Mutating a minibinder against proline iminopeptidase

The target was proline iminopeptidase from Pseudomonadota.

Target sequence: MADRDPLTFGIAQRHLDALRQVFARHATIDQVLIFGSRARGTARPGSDIDLAVVAPQMTDAEFSTLWNEIDALPILFKIDLLHWDRITNPALKDNALRDGRPLGSPAPLQTKTTEHS

Starting binder sequence: NPSPEEVVERLGERYRGASPAEFKRAAREFLDRLLARGLASDEEFAEYVELLEEQFEALRERARRQQ

The two are predicted to dock like this:
């Protein structure tokens, strides 16, 4: 009963929806991974939200825009947003690799097409 | 012990003129202190979060209307 949404990671649905809507605006995102305690199933309601954005074509400027959009959301928990393809800290990368689970990525196709619709 | 509503009301009054970013930082610090000191049950913590979000949304809406 309490786990009606098995991919919630202890995050309220209103927060997940807000996050996913922001991520959906960035076509450069291949996948969003959640890691840390929420991915391990050990989180409390106030635990950090640790996210890694897999986006090899996202520029640093676009990542900054994404970060600001996430920071503007009405989510009061600490959100650690990492650009996967730019991580230089091996411990952070190892954590995401060990624990990472899909947050529900926008799942863009491999290549953009010139066809519409 | 004051209720979550009373505590959040006082916090909101203290930050009445604050930007949404300032309030969000303060709210996060407050929630971190609750967790670090074990001062709230999971239910109380969720109530604090909801109340603080309401205050943040009100500040954000005010800031949007001014700009």
């Amino acid at each position: 009963m309490a786990d009606r949404d098995p991919l919630t990671f202890g995050i309220a649905q209103r927060h997940l929806d807000a996050l996913r809507q922001v991520f959906a605006r960035h076509a450069t995102i291949d996948q969003v991974l959640i890691f840390g305690s929420r991915a391990r199933g050990t989180a409390r309601p106030g635990s950090d939200i640790d996210l890694a954005v897999v986006a090899p074509q996202m520029t640093d400027a676009e990542f900054s825009t994404l970060w600001n959009e996430i920071d503007a959301l009405p989510i009061l928990f600490k959100i650690d947003l990492l650009h996967w393809d730019r991580i230089t800290n091996p411990a952070l990368k190892d954590n995401a690799l060990r624990d990472g689970r899909p947050l529900g990525s926008p799942a863009p196709l491999q290549t953009k097409t010139t066809e519409h619709s | 012990n004051p209720s979550p509503e009373e505590v959040v009301e006082r916090l909101g009054e203290r930050y009445r003129g604050a930007s949404p970013a300032e309030f969000k930082r303060a709210a996060r610090e407050f929630l971190d202190r609750l967790l670090a000191r074990g001062l709230a049950s999971d239910e109380e913590f969720a109530e604090y979060v909801e109340l603080l979000e309401e205050q943040f949304e009100a500040l954000r809406e005010r800031a949007r209307r001014q700009q």

All structures were computed, and every effect on binding was inferred from those models rather than measured.

Trial 1 made the binder mutation L34→I, and predicted recognition of the target was intact. Neither side chain at this helix 2 position had steady target contact, which probably made the change in branching harmless. The starting design remained the baseline, the best design so far.

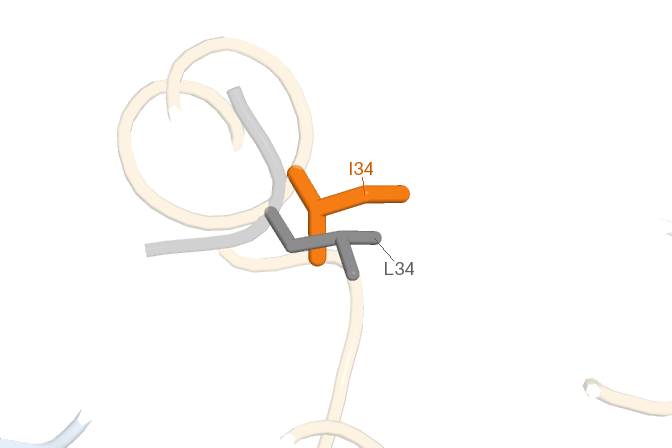
L34→I, with no target residue near enough to draw; close-ups show the old side chain in gray, the new in orange and target residues in blue. Only one of the repeated predictions is pictured each time, with dashes for its possible hydrogen bonds; only those that persist from model to model count as bonds in the text.

In trial 2, modelled engagement of the target by the R60→V variant persisted essentially unchanged. R60, in helix 3, had hydrogen-bonded to the backbone of target A72, whereas the short, nonpolar valine made no lasting contact. That bond appeared dispensable, but the baseline stayed.

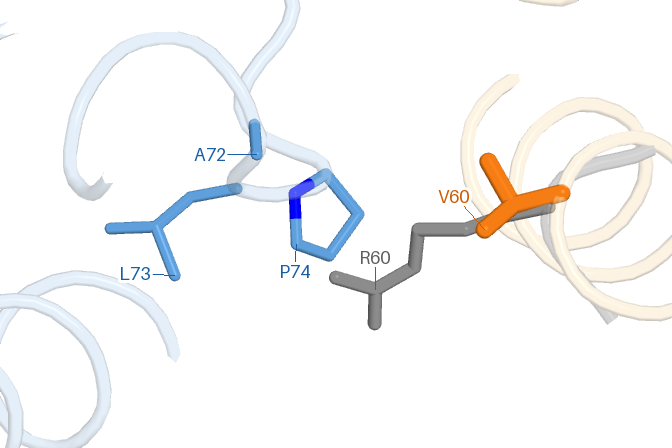
R60→V beside target A72, L73 and P74.

Trial 3 tested R28→F, which was predicted to bind worse than the baseline. In helix 2, R28 had hydrogen-bonded to the backbone of target L76 and packed against target K78. Phenylalanine cannot donate such a bond, a possible cause, but the variant could not be placed reliably, so its contacts were uncertain.

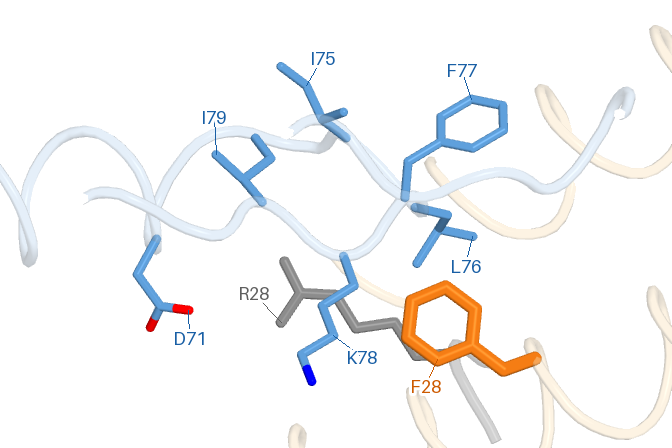
R28→F with target D71 and I75 through I79.

In trial 4, F56→Y in helix 3 left predicted binding about as it was. Phenylalanine had rested against target L73 and P74, while tyrosine touched only P74. The added hydroxyl found no steady partner, and F56 stayed.

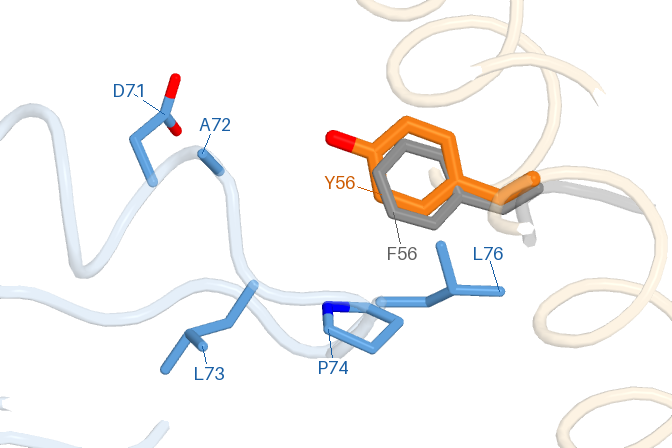
F56→Y near target A72, L73, P74 and L76.

Trial 5 introduced R60→Q, and predicted recognition was better. Glutamine kept the hydrogen bond to the target A72 backbone. Elsewhere, binder L35 began packing on target P45, and binder K24 lost its bond to the target L73 backbone. A shorter, neutral donor may have suited this spot, though the contacts gave no clear explanation. The variant became the baseline.

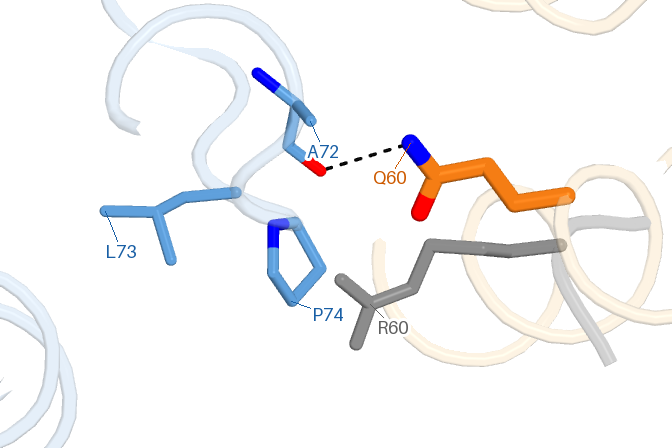
R60→Q beside target A72, L73 and P74.

With E53→N in trial 6, modelled engagement waned sharply. E53, in helix 3, had formed a salt bridge with target R14, hydrogen-bonded to target H15, and packed against H15, P74 and L76. Asparagine is shorter and uncharged, so it probably could not sustain that network, although the variant yielded no trustworthy pose to confirm this.

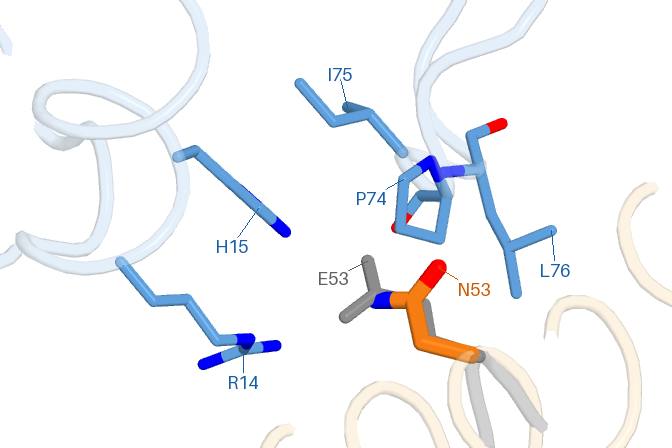
E53→N, laid onto the earlier design's pose, with target R14, H15, P74, I75 and L76.

Trial 7 tried A46→L in helix 3, and the variant was expected to bind better than the baseline. Alanine had made no steady contact, and leucine only grazed target F77. However, binder K24 regained its bond to the target L73 backbone, R28 added one to the target I75 backbone, and D42 packed on target P45. Meanwhile, binder L35 left target P45, and binder F45 left target F77. The larger side chain may have helped indirectly, by shifting how the binder sat. L46 joined Q60 in the baseline.

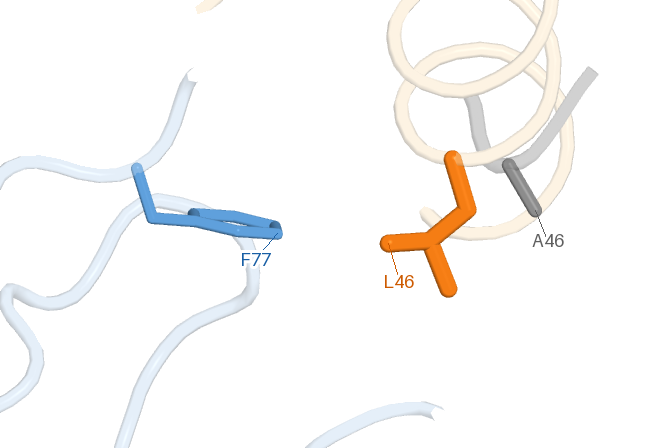
A46→L next to target F77.

In trial 8, R28→Q in helix 2 weakened predicted binding. Arginine had been hydrogen-bonding to the backbone of target I75, L76 and F77, while glutamine kept only the bond and packing at L76. Binder E53 also lost a bond to the L76 backbone, and binder F56 gained packing on target A72. Arginine's long reach and branched donor group plausibly fitted this loop better, and it was retained.

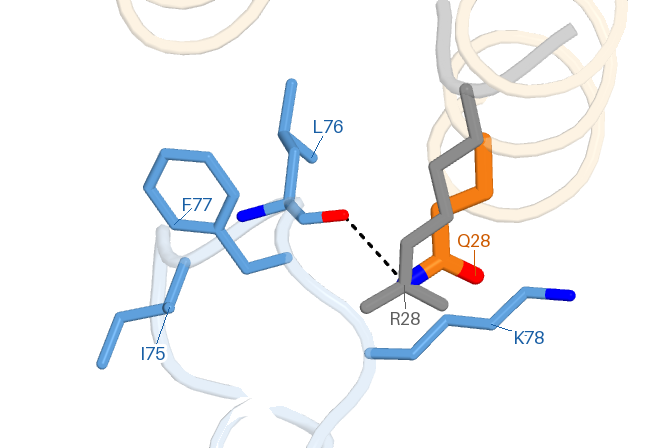
R28→Q along target I75, L76, F77 and K78.

Trial 9 made E53→S, and predicted recognition was far poorer. Serine merely brushed target H15 and L76, giving up the salt bridge to R14 and the hydrogen bonds to H15 and the L76 backbone. Binder R28 lost its bond to target I75, while F56 picked up target L73. Together with the asparagine result, this suggested that the site needed glutamate's length, its charge or both.

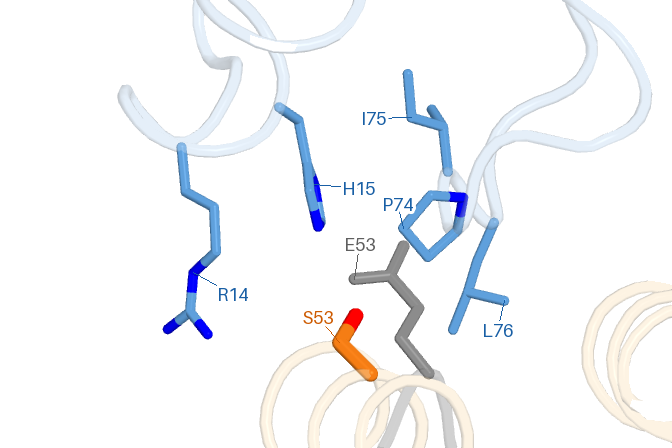
E53→S facing target R14, H15, P74, I75 and L76.

In trial 10, computed engagement by the F45→D variant fell steeply. Binder F45, in helix 3, had covered target P45 and G46. Aspartate still touched P45 and formed a salt bridge with target R44, while the binder's L35 backbone bonded to R44 and its L46 packed on P45. However, binder E53 lost its packing on target H15 and P74. The new polar contacts apparently could not make up for losing the ring and loosening the fit around E53.

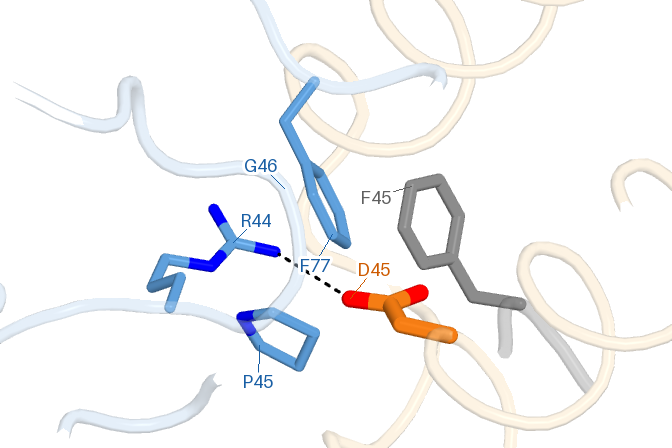
F45→D with target R44, P45, G46 and F77.

Trial 11 tested F56→L, which was predicted to bind better than the baseline. Both side chains packed on target P74, so the contacts did not explain the gain. A smaller nonpolar group may simply have fitted the proline ring more comfortably. L56 was carried forward with L46 and Q60.

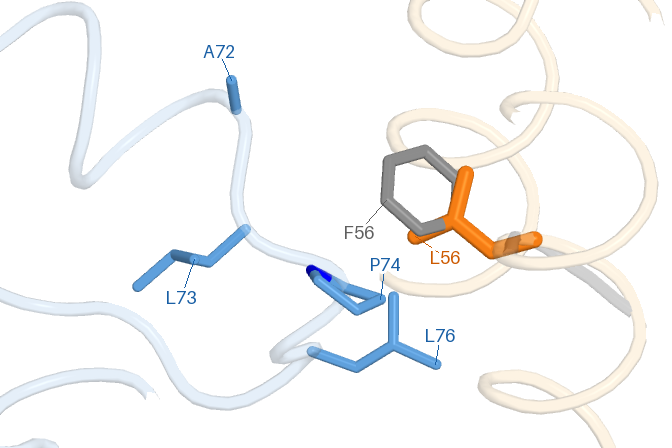
F56→L near target A72, L73, P74 and L76.

Trial 12 applied R28→Q to this new baseline, and the mutation left predicted binding roughly as it was. Glutamine again held on to target L76 but lost the backbone bonds to I75 and F77, and binder E50 stopped packing on target R14. Since the same mutation had hurt alongside F56, the value of those bonds seemed to depend on the rest of the binder. R28 stayed.

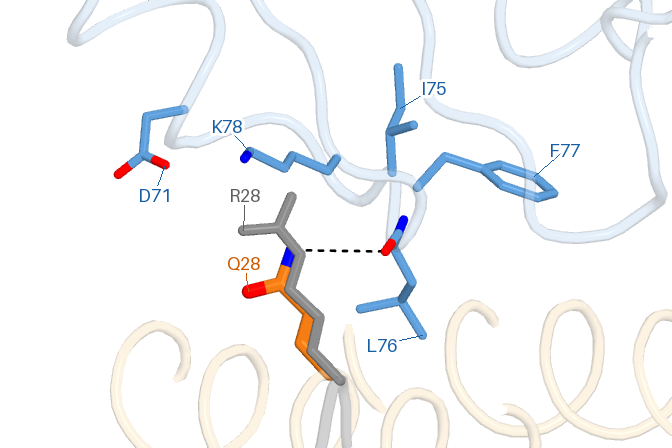
R28→Q with target D71 and I75 through K78.

In the Q55→M variant of trial 13, predicted recognition was intact. Neither residue at this helix 3 position held a target contact, so the added nonpolar surface presumably had nothing on the target to cover. The baseline was unchanged.

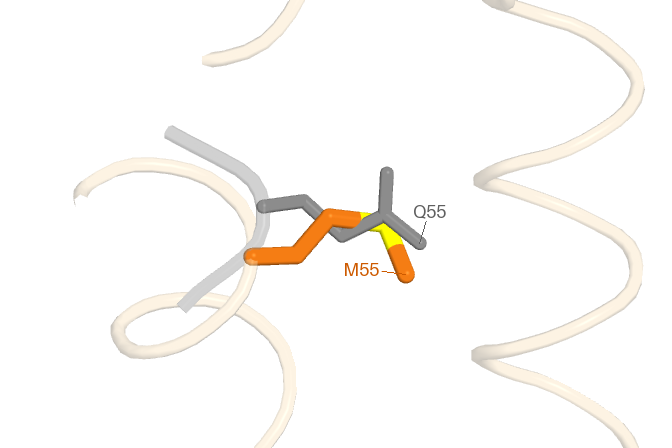
Q55→M, with no target residue close enough to show.

With Q60→M in trial 14, modelled engagement held steady. Methionine traded the hydrogen bond to the target A72 backbone for packing on target P74. Polar and nonpolar contacts seemed about equally useful here, and Q60 remained.

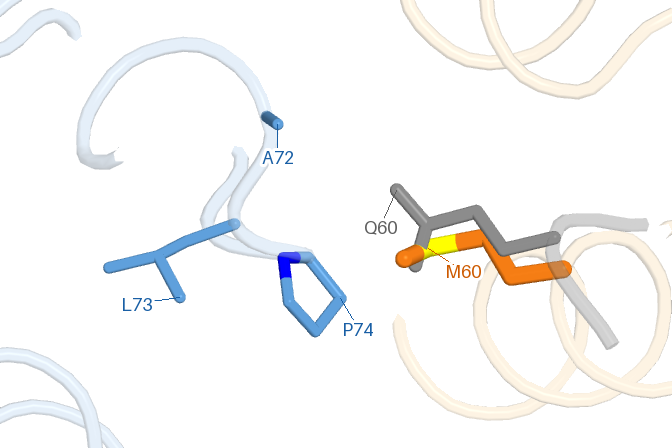
Q60→M beside target A72, L73 and P74.

Trial 15 made F45→A, and the variant was expected to bind worse than the baseline. Alanine lost the packing on target P45 and G46 and put nothing in its place. Because this loss came without an added charge, it supported the inference that the ring's broad nonpolar surface mattered in itself.

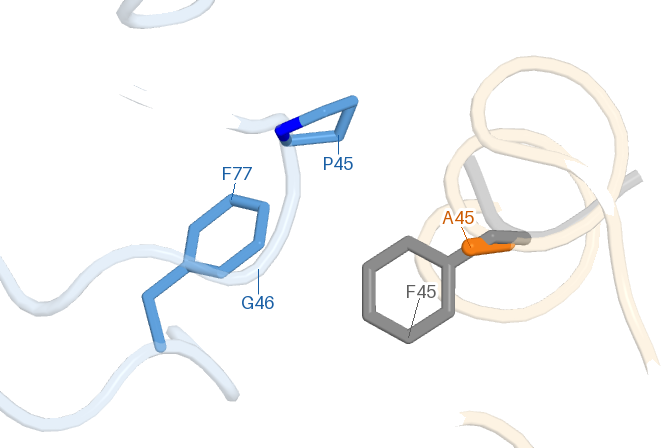
F45→A opposite target P45, G46 and F77.

In trial 16, L51→A in helix 3 made little difference to predicted binding. Neither leucine nor alanine had steady contact with the target, which probably explained why trimming this side chain was tolerated. It was not carried forward.

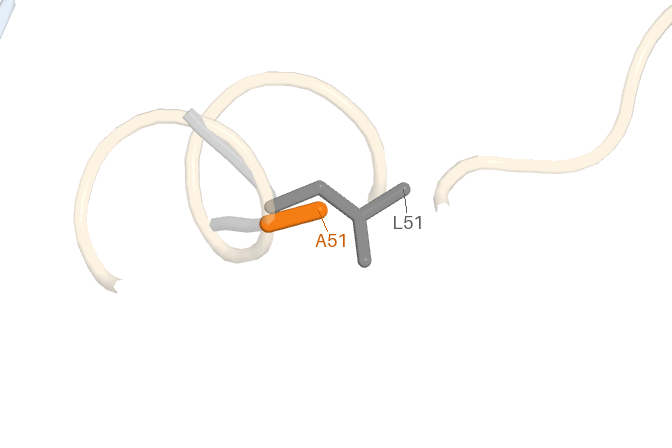
L51→A, with no target residue within drawing range.

Trial 17 introduced K24→M in helix 2, and predicted recognition was much poorer. Lysine had hydrogen-bonded to the backbone of target D71 and L73, whereas methionine only packed on target A72. Binder R28 also lost its bond to the target F77 backbone, and E50 its packing on target R14. Methionine is similar in length but lacks the charged amino group, which likely anchored the binder to carbonyl oxygens at the end of the target helix.

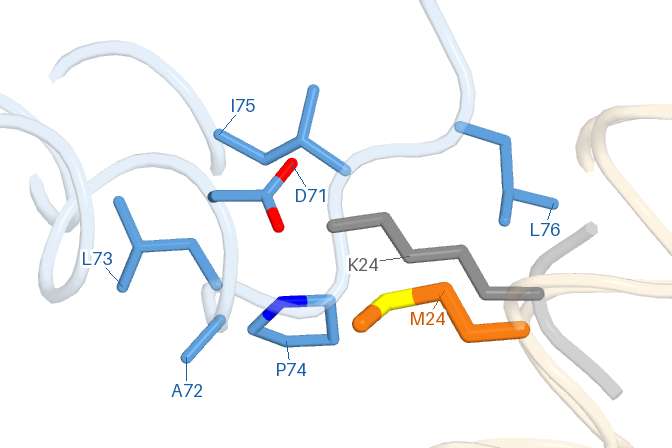
K24→M with target D71 through L76.

The best design overall was that of trial 11, carrying A46→L, F56→L and R60→Q. It was predicted to bind far better than the starting design, and its interface was modelled with confidence.

Final binder sequence: NPSPEEVVERLGERYRGASPAEFKRAAREFLDRLLARGLASDEEFLEYVELLEEQLEALQERARRQQ

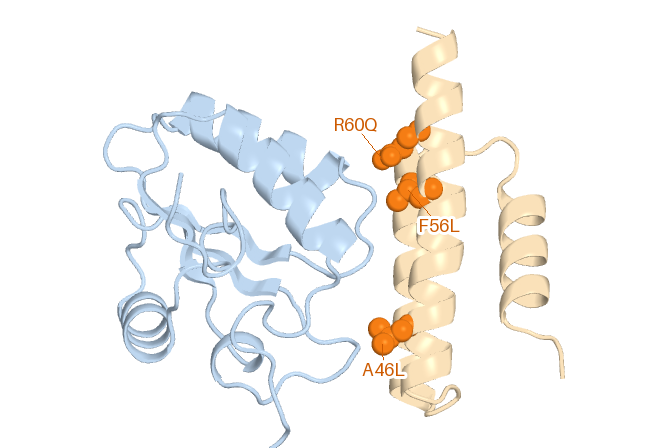
The final complex, with the target in pale blue, the binder in pale orange and the side chains that differ from the start as orange spheres.

For this target, the predictions favored a binder that gripped the stretch from D71 to F77 through both backbone hydrogen bonds and nonpolar packing. The clearest needs were lysine at binder position 24, bonding to the target backbone, and glutamate at 53, reaching target R14 and H15. Arginine was the safest choice at 28, although glutamine matched it in one background.

Among nonpolar residues, the models favored phenylalanine at binder position 45, covering target P45 and G46, and leucine over an aromatic ring at 56, against target P74. Leucine at 46 also helped, perhaps indirectly. Binder A27, L31 and L52 packed on target L76, and V49 on target F77, but these positions were not tested. Glutamine or methionine served best at 60, while the mutations at 34, 51 and 55 changed little.

The predictions argued against removing the hydrogen-bond donor at 24 or 28, replacing E53 with a shorter neutral residue, or exchanging F45 for a small or acidic one, even when that created a new salt bridge.